# Fitting a minibinder to a Heimdallarchaeum UPF0235 protein

A phenylalanine sits at the end of a short helix near the start of K9W46_05680, a UPF0235 protein from Heimdallarchaeum. With a neighboring leucine, valine and tyrosine, it formed a greasy patch bordered by charged side chains. That patch was the site for a three-helix minibinder of 73 residues.

The target, possibly one domain of the full protein: MQQQQDSLPKYKVRKLFSHPYFSIKKQSIFLKIYVKTRSPKEKIVVEEDKVVVFVKKPPDKGKANKEIISFLSKELNCSSNDIEIVSGMKSHFKTLKIDNKSEEEIIKFLERFKE

The starting binder: DSNLTKREKLILLLRLMAKIITEAGNDDEDNRQTVAGVIKNGSEFSAAQLDQYISNARKMLAEVRAARAALAQ

Predicted starting complex, target first:
């Protein structure tokens, strides 16, 4: 009798300016990563659906978290104070807040590690 | 496509945004201000940014068209 869906969803074109790996809020970049610990070497691999960060340290007592910040600050050529883990302290899936980097710099950074 | 200049990519992005708004019937203040912002400042986008935004716009337009087809049934 009555249709259950009778209008289109609202489409917000501002959402076009998003990226699969990061978002921007108040001039900070929020980058999503997947962490592999206890790796033989540090590396970054950008896959279709995630950014994988390999670190050598174990996850125990924040050792891997410290290595992530140190490794990424070196690769981004910024201070370790510019990078903070804001979500997923105990998870393989983490969100990093990155300050003092432009959207273009992050896009170019990620392009360096695409397979 | 890959042979487009940055200016041509910006024009393509704006055309895709207009198609989304028109075909979805979503001509609201937020969308108008977004388009105006891209017109005003979009020359500052890099080619890599524009390629990503065009890809996102093509996906969203496909979603609009699929949703329209579903409502027609």

All structures and outcomes here were computed, and none was checked by experiment. A script chose the replacements, and each variant was built on and compared with the best design so far, called the working design.

At the outset, the binder's first two helices lay against target V13 and F17, while its third reached from target L8, past Y11 and L16, to E103 on a second target helix.

## Y53E and Q73N

With Y53E and Q73N, predicted binding suffered. Binder Y53, on helix 3, had rested against target F17 and hydrogen-bonded to target E103, whereas the terminal Q73 only grazed the target. The variant had no reliable pose, so any explanation is inference, but glutamate would remove an aromatic contact and put one acid beside another. The working design stayed unchanged.

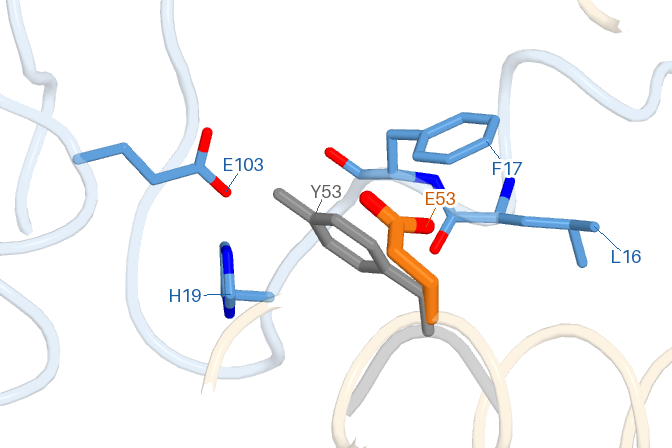
Y53E laid onto the earlier pose near target L16, F17, H19 and E103, with the old side chain gray, the new one orange and target residues blue. Throughout, dashed lines are the polar contacts of just the one model drawn; the text counts only contacts that most of the models share.

## A24S and L71I

The predicted outcome for A24S with L71I was a wash. On helix 1, serine touched target Y11 just as alanine had. Near the end of helix 3, isoleucine kept leucine's contact with target L8 but let go of S7. These modest changes in shape and polarity seemed tolerable, and neither was kept.

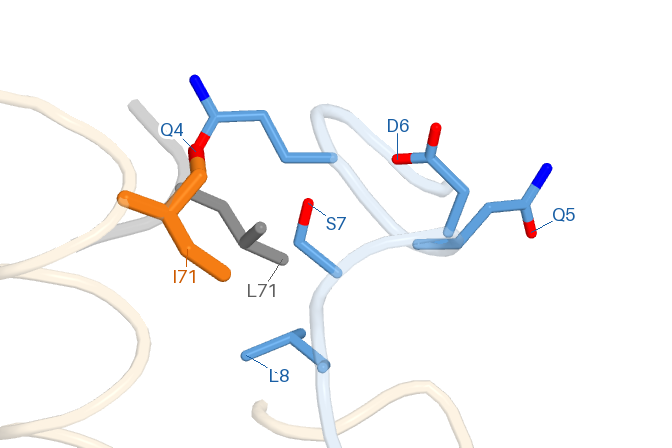
L71I beside target residues Q4 through L8.

## N26Q and A48V

Against the working design, the N26Q and A48V variant won on predicted affinity. In the binder's first loop, the longer glutamine preserved contact with target K10 and a hydrogen bond to the Y11 backbone, and also reached the P9 backbone. On helix 3, A48 had only brushed target I107, but valine nestled against E104, I107 and K108.

Either the added hydrogen bond or the fuller packing could explain the gain. Both replacements were carried forward.

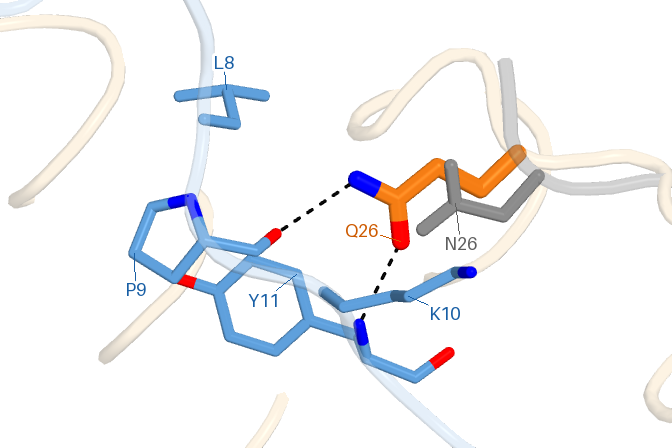
N26Q alongside target L8, P9, K10 and Y11.

## I21K and L71F

Predicted binding stayed put with I21K and L71F. Lysine on helix 1 gave up most of isoleucine's contact with target V13. F71 lay against target Q4 and S7 but left L8, as did binder R68. The lost contacts suggested a cost that never appeared, and the working design was retained.

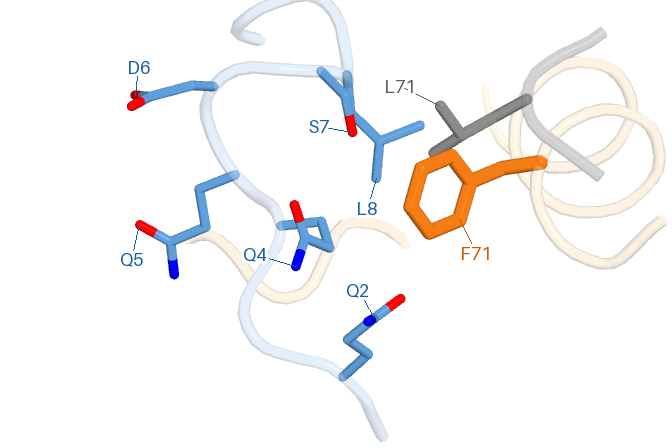
L71F among target Q2, Q4, Q5, D6, S7 and L8.

## I20G, D30E and V64L

Together, I20G, D30E and V64L were predicted to enhance affinity. Binder I20 had touched target V13 and L16, while glycine merely skimmed Y11. E30 on helix 2 maintained the salt bridge to target R14, and L64 on helix 3 maintained contact with Y11.

Elsewhere, binder L13 shifted from target F17 to L16, and binder Q26 gained contact with Y11. Removing a bulky side chain may have let the helices settle differently, although no replacement was tested alone. All three entered the working design.

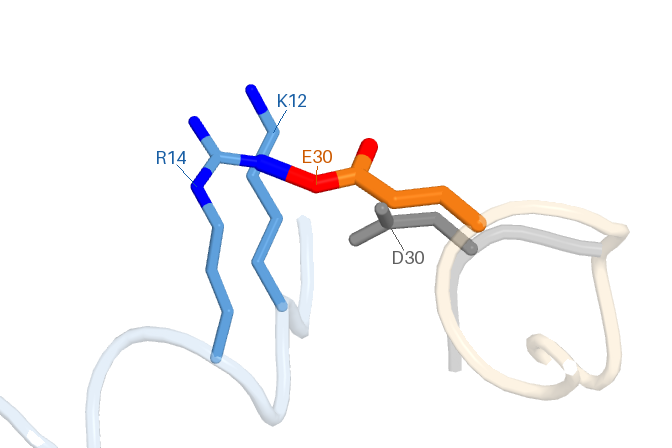
D30E near target K12 and R14.

## L13E and Q26K

Given L13E and Q26K, the binder was expected to bind much worse. Glutamate on helix 1 abandoned leucine's contact with target L16. K26 lost the hydrogen bond to the target's Y11 backbone and brought a positive charge close to K10. Binder M17 and I21 also came away from target V13.

Charge was probably unwelcome both on the greasy patch and beside the target's lysine. The variant was dropped.

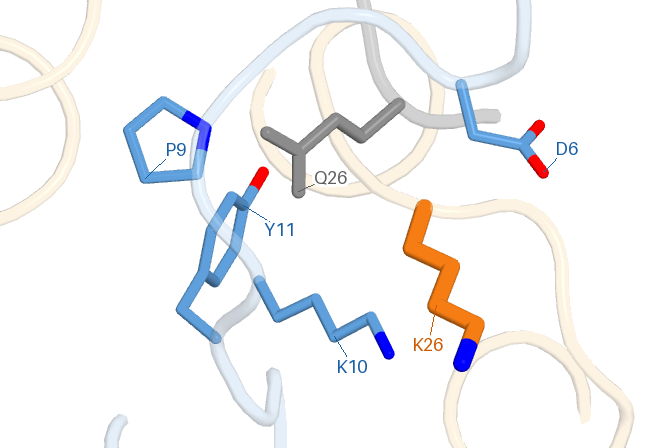
Q26K near target D6, P9, K10 and Y11.

## E30D and R68K

As for E30D and R68K, predicted binding was unaffected. Aspartate still formed the salt bridge with target R14, and lysine on helix 3 leaned on target L8 as arginine had. Either acid appeared to serve at position 30, which suggested that D30E had not driven the earlier gain. The working design kept E30 and R68.

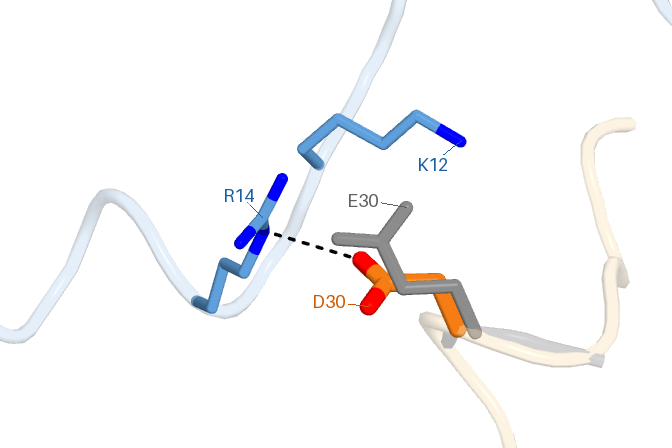
E30D with target K12 and R14.

## F45Y and A72V

F45Y with A72V came out even in the prediction. In the binder's second loop, tyrosine met target F17 as phenylalanine had, so the added hydroxyl seemed to matter little. Position 72 made no lasting target contact with either side chain. Neither replacement was adopted.

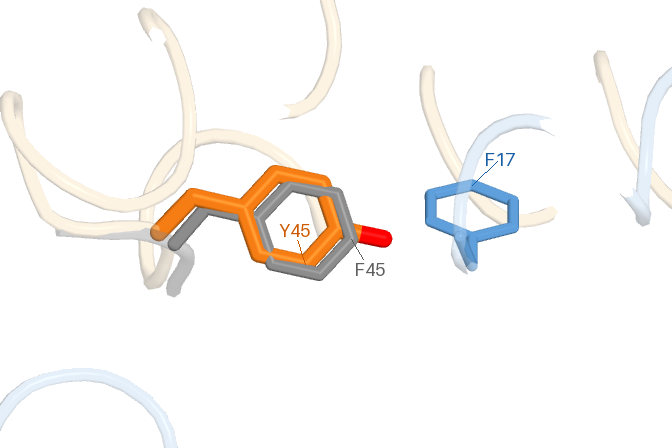
F45Y next to target F17.

## A24M and A57F

The A24M and A57F variant lost heavily on predicted affinity. Binder A24 had sat against target Y11, and A57 on helix 3 had lightly touched Y11 and L16. The variant could not be placed with confidence. Both new side chains were much larger than alanine, so crowding was a plausible cause, and both alanines stayed.

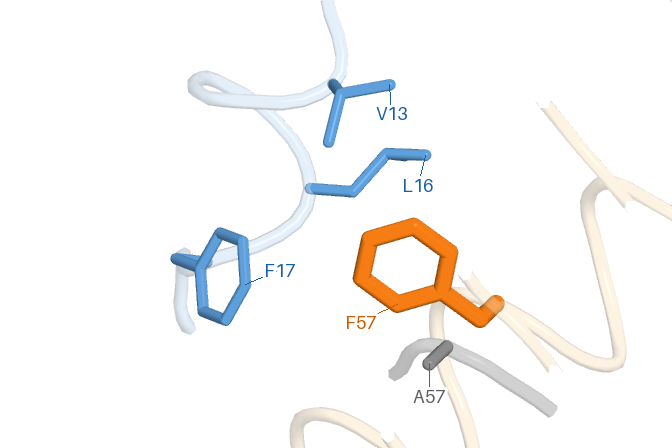
A57F near target V13, L16 and F17.

## E30K, V38T and A67V

Predicted binding fell sharply with E30K, V38T and A67V. No dependable pose emerged, leaving only the old contacts to reason from. Lysine would turn the salt bridge with target R14 into a repulsion. Threonine would put a hydroxyl where V38, on helix 2, met target F17, and valine would add bulk where A67 just reached target L8.

The charge reversal was the most obvious suspect, though it was not isolated. All three were discarded.

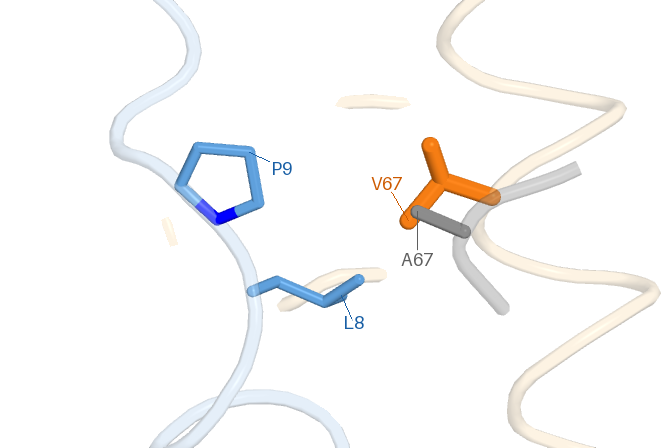
A67V laid onto the earlier pose beside target L8 and P9.

## V48N, A57V and M60L

V48N, A57V and M60L were predicted to reduce affinity severely. All three lay on helix 3, and the variant's placement was uncertain. Asparagine would make the contact with target I107 polar, while valine would enlarge the small residue near target Y11 and L16. Branched leucine might not follow the flexible methionine's path along target Y11, K15 and L16. The working design stood.

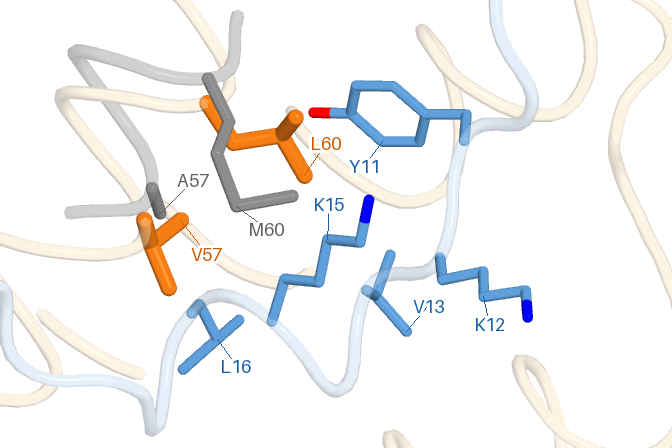
M60L and A57V laid onto the earlier pose near target Y11, K12, V13, K15 and L16.

## L13N and A24M

With L13N and A24M in place, the binder was expected to bind worse. Asparagine lost the contact with target L16, as glutamate had before, and methionine touched target L8 instead of Y11. Binder M17 slipped off target L16, and I21 traded V13 for Y11.

The pattern fit a preference for a hydrophobic residue at 13 and a small one at 24, but their effects could not be separated. Neither replacement was kept.

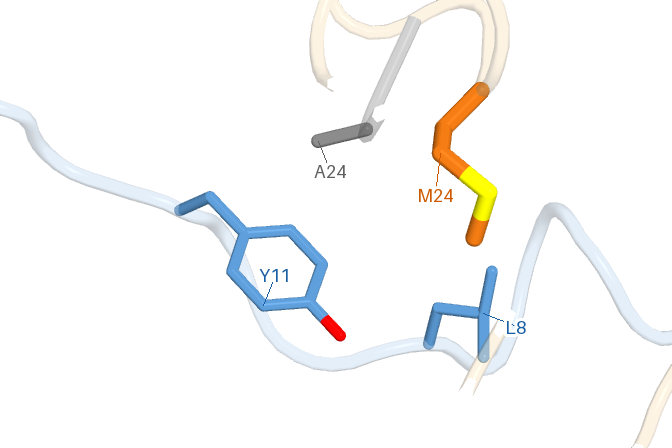
A24M with target L8 and Y11.

## E30P and N31Y

Under E30P and N31Y, predicted binding suffered badly. At the start of helix 2, E30 had paired with target R14, and N31 had hydrogen-bonded to the target backbone at Y11 and V13. The variant yielded no trustworthy pose. Proline could not supply the salt bridge, and a bulky tyrosine was unlikely to reproduce the small amide's hydrogen bonds. Both were set aside.

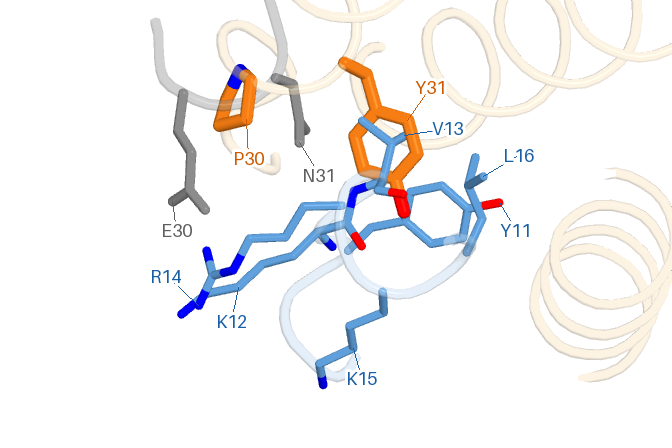
N31Y and E30P laid onto the earlier pose along target Y11 through L16.

## Q52Y and S55R

The computed outcome for Q52Y with S55R was a gain. On helix 3, tyrosine kept glutamine's contacts with target H19 and I107 and added a hydrogen bond to H19. S55 had made no lasting contact, but arginine reached target E111 for a salt bridge, despite coming near the positive K114.

Either new interaction could have strengthened this edge of the interface. Both replacements joined the working design.

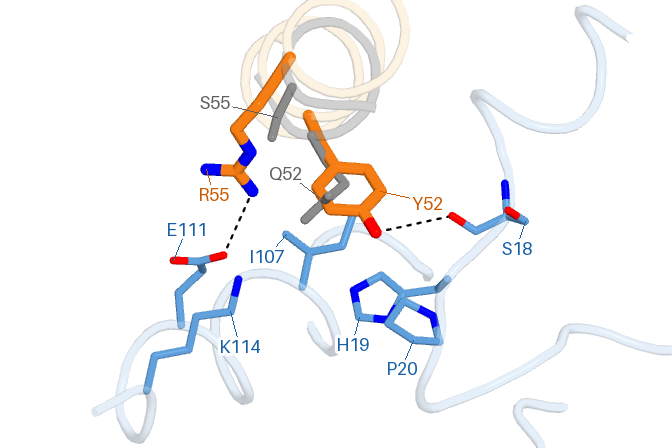
Q52Y and S55R near target S18, H19, P20, I107, E111 and K114.

## N56Q and L71A

The N56Q and L71A variant came out ahead on predicted affinity. Q56, midway along helix 3, still touched target L16 but lacked asparagine's hydrogen bond to its backbone. A71 left target L8 and only brushed Q4 and S7.

These losses did not explain the gain, although binder R55 no longer sat close to target K114, which may have eased a repulsion. Both replacements were carried forward.

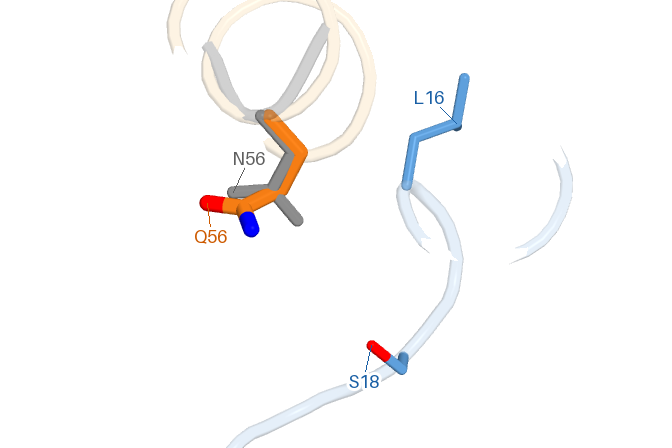
N56Q beside target L16 and S18.

## Y53R and M60Q

Predicted binding dropped steeply with Y53R and M60Q. Arginine formed a salt bridge with target E103 and still touched F17, but lost tyrosine's contact with L16. Q60 stayed against target Y11 and L16, left K15, and hydrogen-bonded to the K12 backbone. Binder L13 also lost target L16.

The new polar interactions apparently could not repay the loss of nonpolar surface over the greasy patch. The working design kept Y53 and M60.

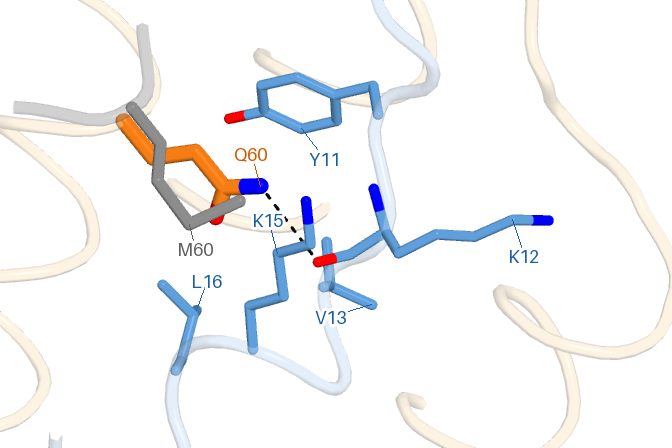
M60Q among target Y11, K12, V13, K15 and L16.

## Q26R and N31R

Q26R with N31R was strongly affinity-reducing in the prediction. Both original amides had hydrogen-bonded to the target backbone around Y11, and the variant found no convincing pose. The arginines would bring bulk and positive charge to a target stretch already carrying K10, K12 and R14, so repulsion and lost hydrogen bonds were reasonable guesses. Neither was adopted.

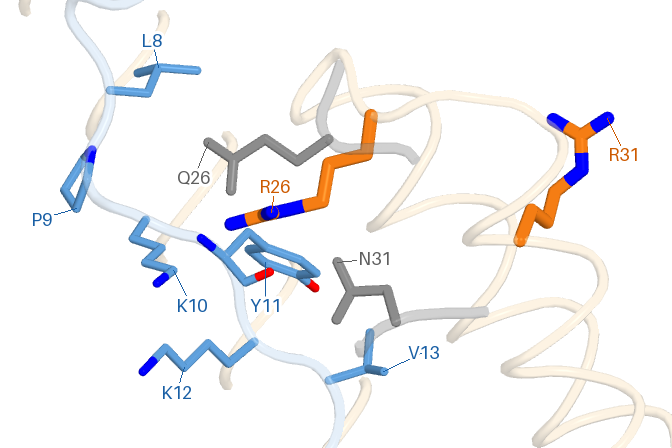
Q26R and N31R laid onto the earlier pose along target L8 through V13.

## G20S and Y52H

Carrying G20S and Y52H, the binder was expected to bind far worse. Histidine preserved tyrosine's hydrogen bonds to target H19 and the S18 backbone, along with its contact with I107. Serine made no lasting target contact, but nearby, binder L13 and M17 lost target L16, and I21 lost V13.

This hinted that even a small side chain at 20 could unsettle helix 1, though a cost from histidine could not be excluded. The variant was not kept.

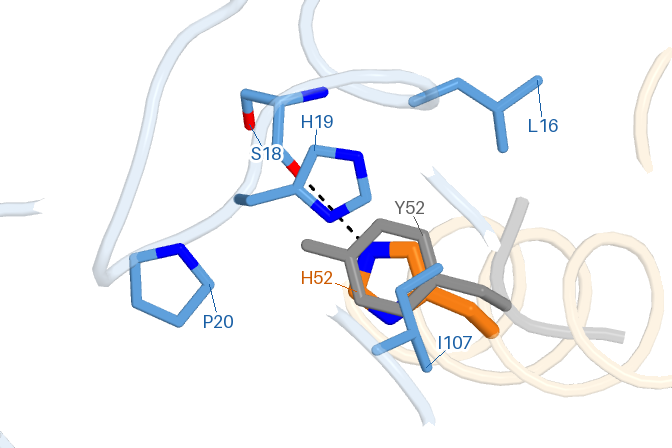
Y52H near target L16, S18, H19, P20 and I107.

## The resulting design

The best design overall came from the N56Q and L71A variant, and also carried I20G, N26Q, D30E, A48V, Q52Y, S55R and V64L. Its predicted binding was far better than the starting binder's, and its interface was modelled with confidence.

Its sequence: DSNLTKREKLILLLRLMAKGITEAGQDDEENRQTVAGVIKNGSEFSAVQLDYYIRQARKMLAELRAARAAAAQ

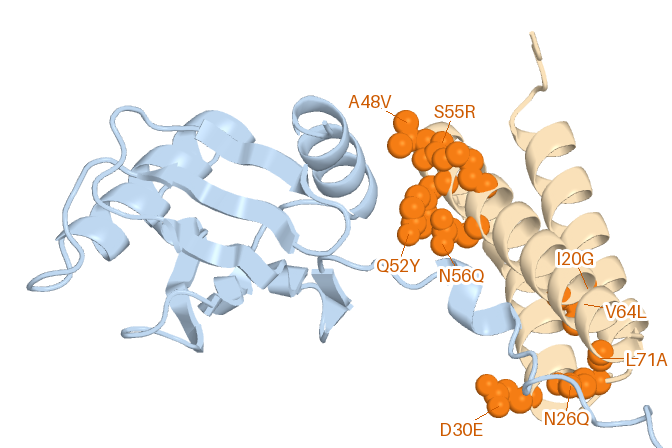
The whole final complex, with the target pale blue, the binder pale orange and side chains that differ from the start shown as orange spheres.

## What this target wants

The predictions favored nonpolar cover for target Y11, V13, L16 and F17, supplied by binder L13, M17, V38, M60 and L64, with aromatic rings at 45 and 53. They also favored leaving room, with glycine at binder position 20 and small residues at 24 and 57.

Along the target's basic stretch, they favored neutral amides at binder positions 26 and 31 to hydrogen-bond with the backbone, and either acid at 30 to pair with target R14. At the other edge, binder V48 and Y52 covered target I107, Y52 also engaged H19, and R55 reached E111. The binder's tail, around position 71, tolerated varied side chains.

Because replacements always came in groups, these preferences remain inferences. The predictions argued for avoiding positive charge at binder positions 26, 30 and 31, extra bulk at 24 and 57, and polar or charged substitutes at 13, 53 and 60, even when those offered a new hydrogen bond or salt bridge.